# Side-chain substitutions in a minibinder against SirA

How can a small protein cover exposed hydrophobic side chains while accommodating the charged groups among them? That was the problem posed by a largely helical site on SirA, the sporulation inhibitor of replication protein from Bacillaceae.

The target sequence: MRHYEMYFIKQDVASEYAGKETLLYHLFSERKRALFVEEKSLLDKQVSFITEPVCEEDLNKYIVNELGGFRTYEFRNDGHRLSIKQSQSDASLFVRREKLNLYSSGSNDAETVFFEVIRKLTPSFFAIDFQSGRYGWLNPIKQQKLV

The starting 68-residue minibinder: MSPEKKREVVREIYLLFREATNNPDDFELVEESLDRIEEILKKYPLPHGEFLMVVVRMELRELRRRQQ

Folding the sequences together gives this model.
Amino acid sequence: MRHYEMYFIKQDVASEYAGKETLLYHLFSERKRALFVEEKSLLDKQVSFITEPVCEEDLNKYIVNELGGFRTYEFRNDGHRLSIKQSQSDASLFVRREKLNLYSSGSNDAETVFFEVIRKLTPSFFAIDFQSGRYGWLNPIKQQKLV
Amino acid sequence: MSPEKKREVVREIYLLFREATNNPDDFELVEESLDRIEEILKKYPLPHGEFLMVVVRMELRELRRRQQ
Repeated sequence: MRHYEMYFIKQDVASEYAGKETLLYHLFSERKRALFVEEKSLLDKQVSFITEPVCEEDLNKYIVNELGGFRTYEFRNDGHRLSIKQSQSDASLFVRREKLNLYSSGSNDAETVFFEVIRKLTPSFFAIDFQSGRYGWLNPIKQQKLV
Repeated sequence: MSPEKKREVVREIYLLFREATNNPDDFELVEESLDRIEEILKKYPLPHGEFLMVVVRMELRELRRRQQ
């Protein structure tokens, strides 16, 4: 099973740190592994400073509108669920104020559908798979060339 | 930097920041605390030290504004 956490990064931060994704990953990774209260407090403040809260109601409605026509899609108990039997792919997406949680199994087809839907809405969700150490933008920020 | 030294550095920064936020009207203490945090980060860089300094300065600015 794969698990992605997705954070809505403030647009100016996303632009400033395009190409510096390792710094963002280290911040979130250090917060996840913080051992004591003082460390967690400082890391929580940093994460809060660089992120935007998600409007759960608006995002849930958007996803339902985009996927509601699929037979194998269901929104129930605050969770979006999609199954693609042809590729044995299952994914569940949960929207929360701080982050999105995407759980996936089998092939990547179902999780890719969720990534595409979210990607169309906003350019600056940052996705992290802590288990595998993979991370990146859902919608690549347009590359800003050094002048 | 060793994990033990990193923990020591982070704890020192936290305590300095906490002292400043508990005494936002003591301008000398706040300035000294900020200078010490910045000095520590120059000597012992953290992967996210730039975010930390920005957040610390903004939090203290907000606290002062609310008290005025």

All structures and binding effects here were model predictions, and experiments might show something different. Each variant was made from the best design so far, called the reference, and compared with it. Substitutions were always in the binder.

1. Relative to the starting design, E50L was predicted to strongly disfavor complex formation. The glutamate, in helix 3, had only grazed target Y17, and the leucine variant could not be placed reliably. So slight a contact did not explain so large a loss.

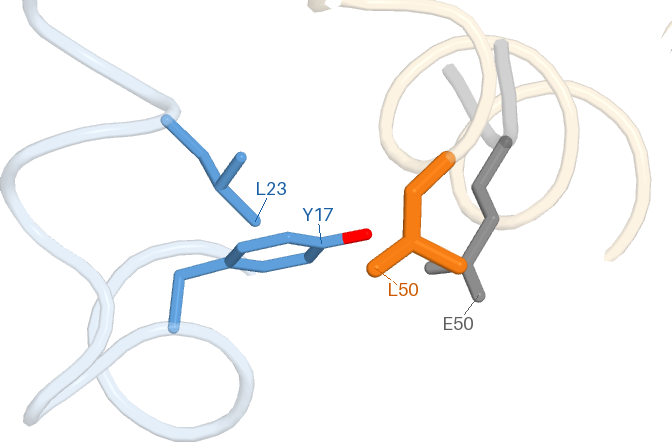
E50L near target Y17 and L23, with the old side chain gray, the new one orange and target residues blue. In every panel, a dashed line is a polar contact in that particular model; the text counts only contacts that most of the models share.

2. With V55I, modelled engagement of the target waned. This helix 3 valine had rested against target K45, Q46 and F49. No dependable pose emerged with isoleucine, so crowding by the extra carbon remained only a possibility.

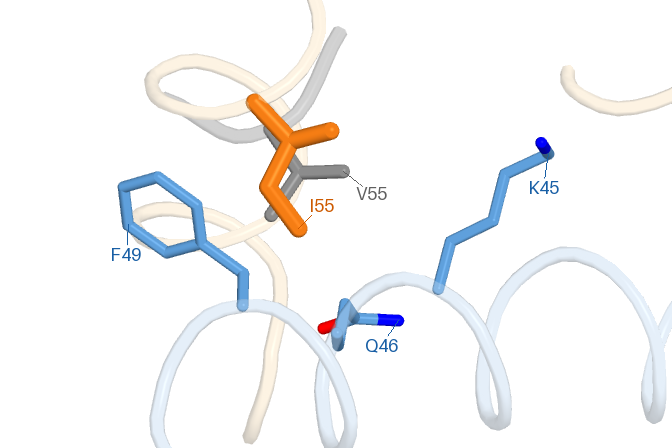
V55I laid onto the earlier design's pose, with target K45, Q46 and F49.

3. Introducing V54K brought an improvement in predicted binding. In helix 3, valine had touched target F49, whereas lysine formed a salt bridge with target E16. The charge pair apparently outweighed a lost contact between binder F17 and target L42, and this variant became the reference.

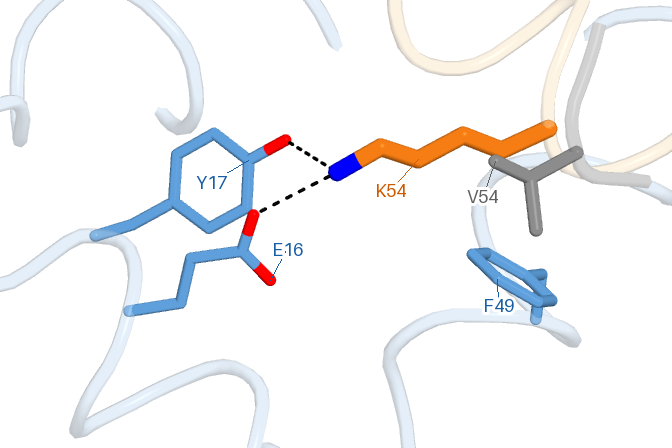
V54K with target E16, Y17 and F49.

4. Against that reference, Y14V seemed to disfavor the computed complex. The helix 1 tyrosine had covered target E38, S41 and L42. Valine kept E38 and L42 but missed S41, suggesting that it was too small to replace the ring.

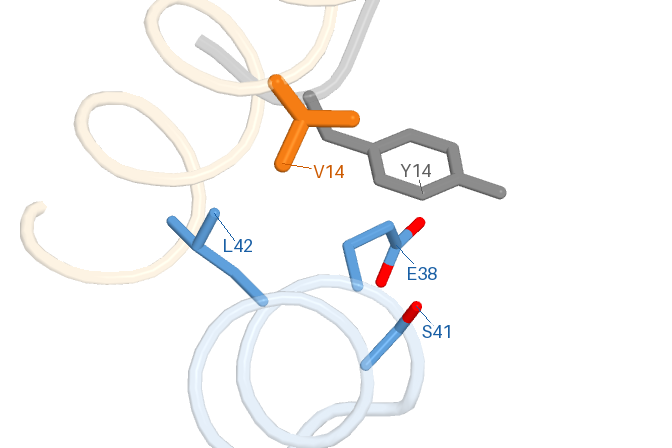
Y14V with target E38, S41 and L42.

5. With V10I, T21E and M58S together, predicted engagement intensified. In helix 1, isoleucine retained valine's contacts with target F36 and E39, and glutamate paired with target K45 where threonine had lacked a steady partner. In helix 3, serine still touched target F49, and elsewhere binder F17 regained target L42. All three substitutions were carried forward, though none could be credited alone.

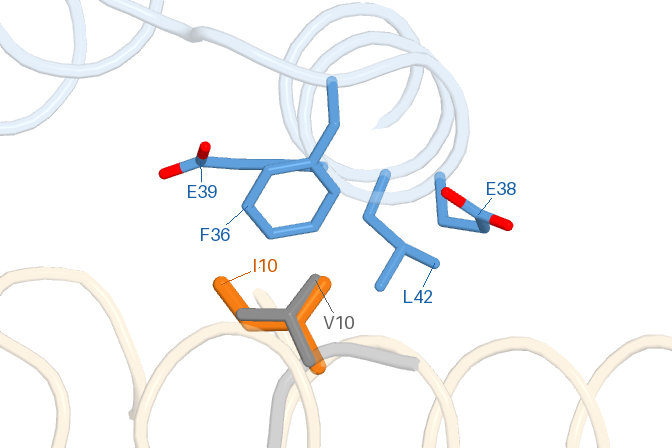
V10I with target F36, E38, E39 and L42.

6. Combining H48F, K54F and E59Y produced a steep decline in computed binding. At loop position 48, phenylalanine kept target E30 and L43 but lost L27 and the hydrogen bond to Q46. Binder positions 54 and 59 traded salt bridges with target E16 and K45 for contacts with Y17 and F49, respectively. The rings probably could not repay the combined polar losses.

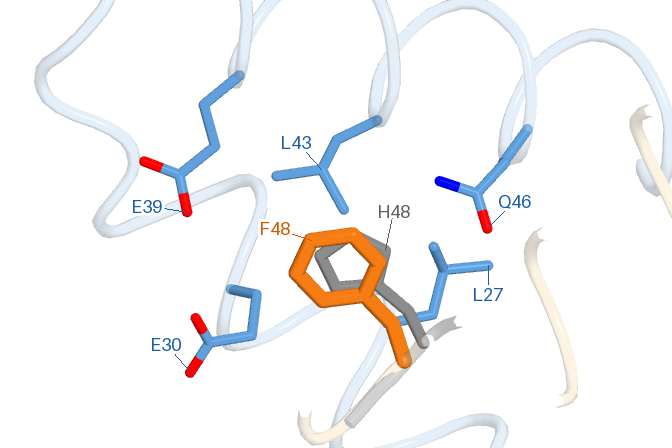
H48F with target L27, E30, E39, L43 and Q46.

7. Relative to the reference, L52F was predicted to disfavor association heavily. Both side chains met target L42 and Q46 from helix 3, but the backbone hydrogen bond to Q46 disappeared. Binder H48 also lost its packing against target L27 and Q46, as though the bulkier ring had disturbed the nearby loop.

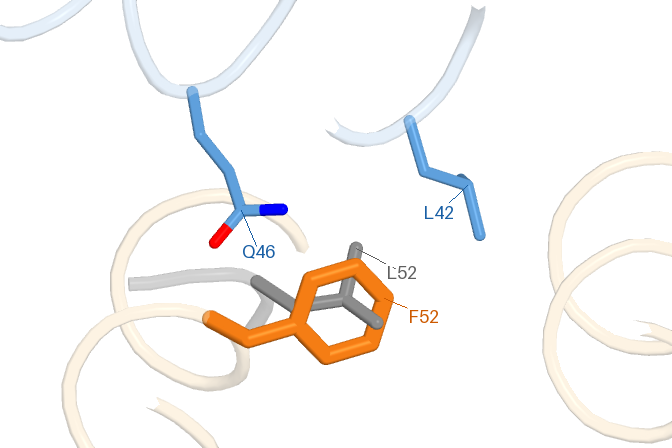
L52F with target L42 and Q46.

8. Modelled engagement by the K54Y variant waned sharply. Tyrosine lay against target E16 and Y17, giving up lysine's salt bridge to E16 and contact with F49. Binder H48 also lost its hydrogen bond to target Q46. Since lysine had outperformed valine too, positive charge seemed to suit this position.

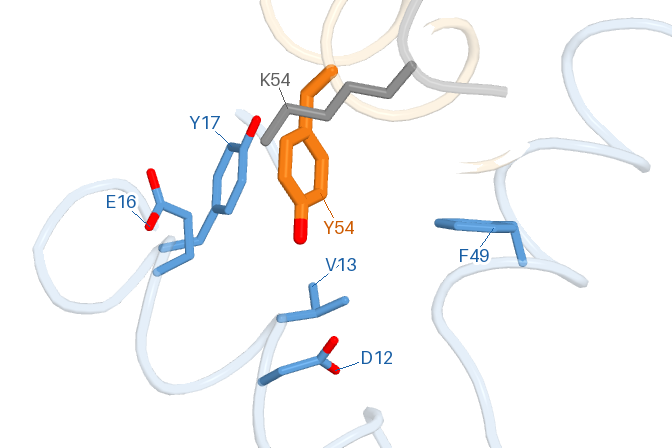
K54Y with target D12, V13, E16, Y17 and F49.

9. Introducing R7M gave a decline in predicted binding. Methionine, like arginine, leaned on target F36 from helix 1, but binder I10 lost its own contact with that ring. The cost may therefore have been indirect.

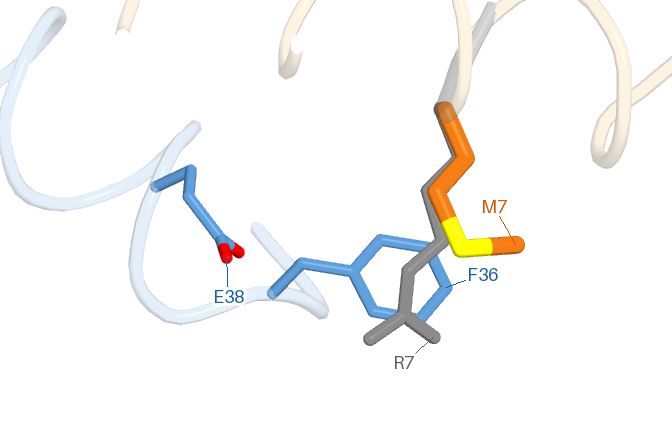
R7M with target F36 and E38.

10. Compared with the reference, F51Y appeared to greatly disfavor the modelled complex. This helix 3 phenylalanine had nestled among target Y17, L23, L24, L27, Q46 and I50, of which tyrosine kept only Y17 and I50. Binder H48 lost contacts too, including its hydrogen bond. Burying a hydroxyl without a partner is costly, which plausibly made tyrosine a poor fit for this mostly nonpolar pocket.

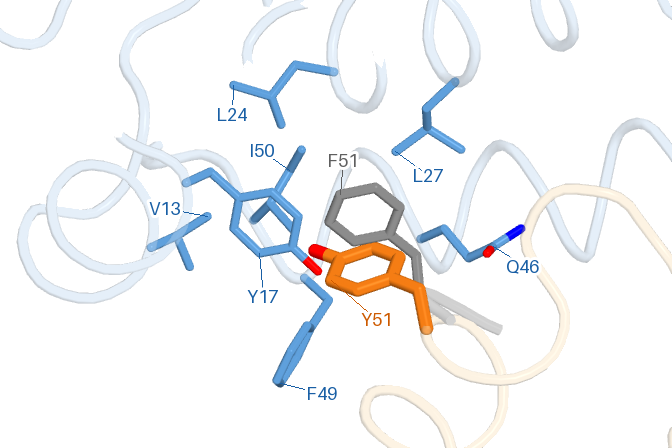
F51Y with target Y17, L24, L27, Q46 and I50 among the residues drawn.

11. With I10K, computed engagement fell markedly. Isoleucine had sat against target F36 and E39, and the lysine variant yielded no trustworthy pose. Despite the nearby acid, the position seemed to call for nonpolar packing.

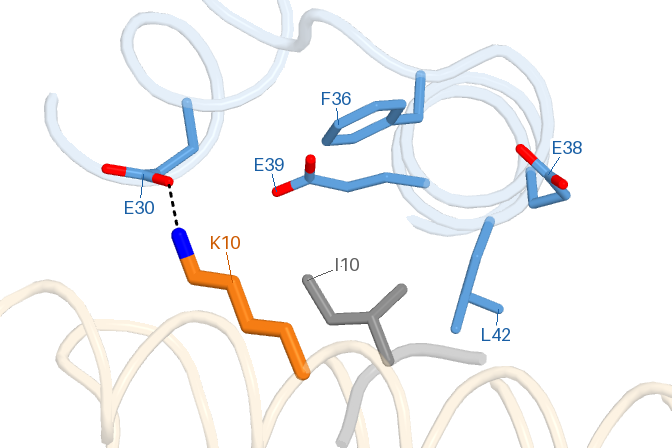
I10K with target E30, F36, E38, E39 and L42.

12. Introducing E21Y, P47N and V55S led to a large drop in predicted binding. Tyrosine touched target K45 without the former salt bridge, and serine kept target F49 but lost K45 and Q46. The loop proline had brushed target L23, H26 and E30, whereas asparagine made a backbone hydrogen bond to Q46. The whole binder shifted, and its K6 parted from target E30, so no single substitution could be blamed.

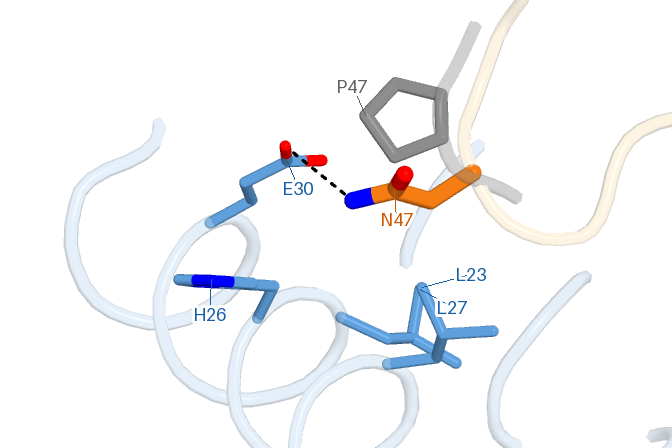
P47N with target L23, H26, L27 and E30, the old binder laid onto the new pose.

13. Relative to the reference, E21K was predicted to favor complex formation. A salt bridge with target K45 gave way to two positive charges close together, which would ordinarily repel. Binder E59 gained packing against K45, but the contacts did not really explain the improvement. The lysine was carried forward.

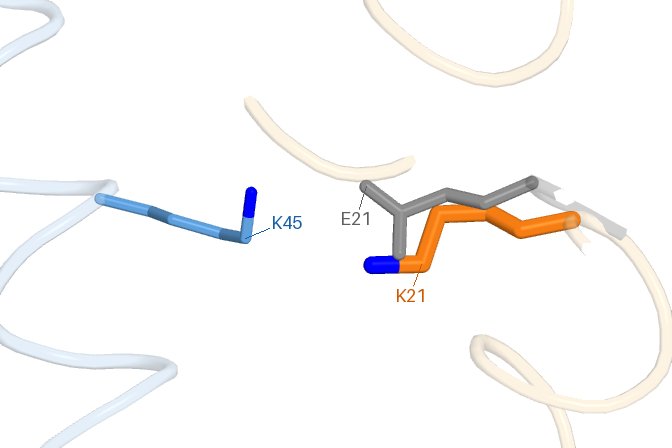
E21K with target K45.

14. With Y14L, L52F and E59D, modelled engagement weakened greatly. In the reference, the tyrosine had contacted target E38 and L42, the leucine L42 and Q46, and the glutamate K45. The variant's placement was too uncertain to interpret. L52F had already been costly alone, but the shares of the other two remained unknown.

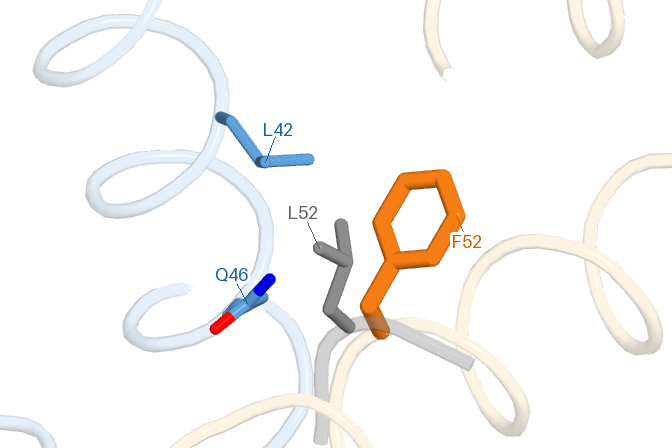
L52F in the triple variant, with target L42 and Q46.

15. Introducing H48T yielded an improvement in computed binding. Threonine preserved the loop's contacts with target L27, E30 and L43 and its hydrogen bond to Q46, although it no longer packed against that glutamine. Perhaps the smaller polar side chain did the same job with less strain. This variant became the reference.

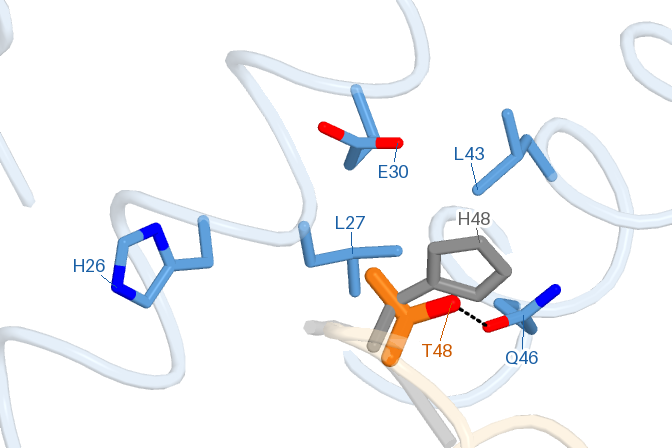
H48T with target H26, L27, E30, L43 and Q46.

16. Against that reference, R7K seemed to leave predicted complex formation essentially unaffected. Lysine lay on target F36 as arginine had, and binder R11 added packing against target E38. Either long, positive side chain apparently served where methionine had fallen short, and arginine was retained.

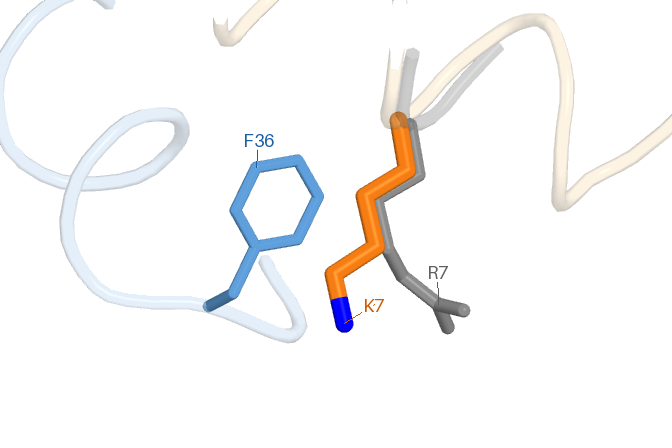
R7K with target F36.

The best design overall was variant 15, which differed from the start by V10I, T21K, H48T, V54K and M58S. It was predicted to bind far better than the start, and its interface was modelled with confidence.

Its sequence: MSPEKKREVIREIYLLFREAKNNPDDFELVEESLDRIEEILKKYPLPTGEFLMKVVRSELRELRRRQQ

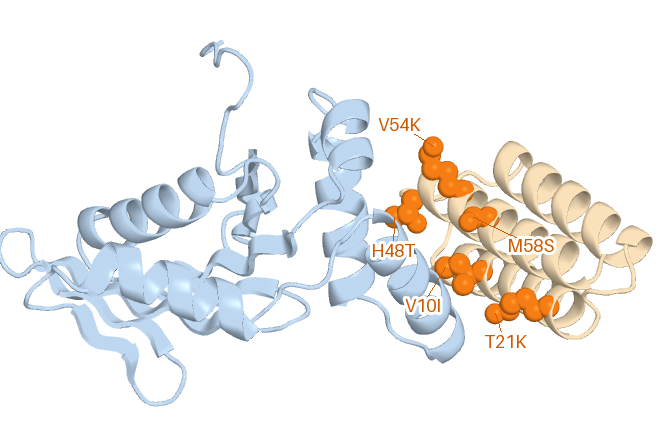
The whole final complex, with the target pale blue, the binder pale orange and side chains that differ from the start as orange spheres.

What, then, did SirA want from a binder? At the centre, the predictions favored closely fitted hydrophobic side chains on helix 3: F51 in the target's leucine-lined pocket, L52 against target L42 and Q46, and V55 against target K45, Q46 and F49. Beside them, they favored a small hydrogen-bonding residue, T48, facing target Q46, and a positive K54 facing target E16. Binder E50, which finally hydrogen-bonded to target Y17, was worth keeping.

On helix 1, the predictions favored a long, positive residue at 7 and an aliphatic one at 10, both on target F36, along with tyrosine at 14 and, for unclear reasons, lysine at 21. Binder K6, R11 and E59 paired with target E30, E38 and K45, respectively, although none was tested alone. The changes to avoid, by these predictions, were a hydroxyl on the ring at 51, extra bulk at 52 or 55, lysine at 10, a small side chain at 14, and an aromatic ring in place of the charge at 54.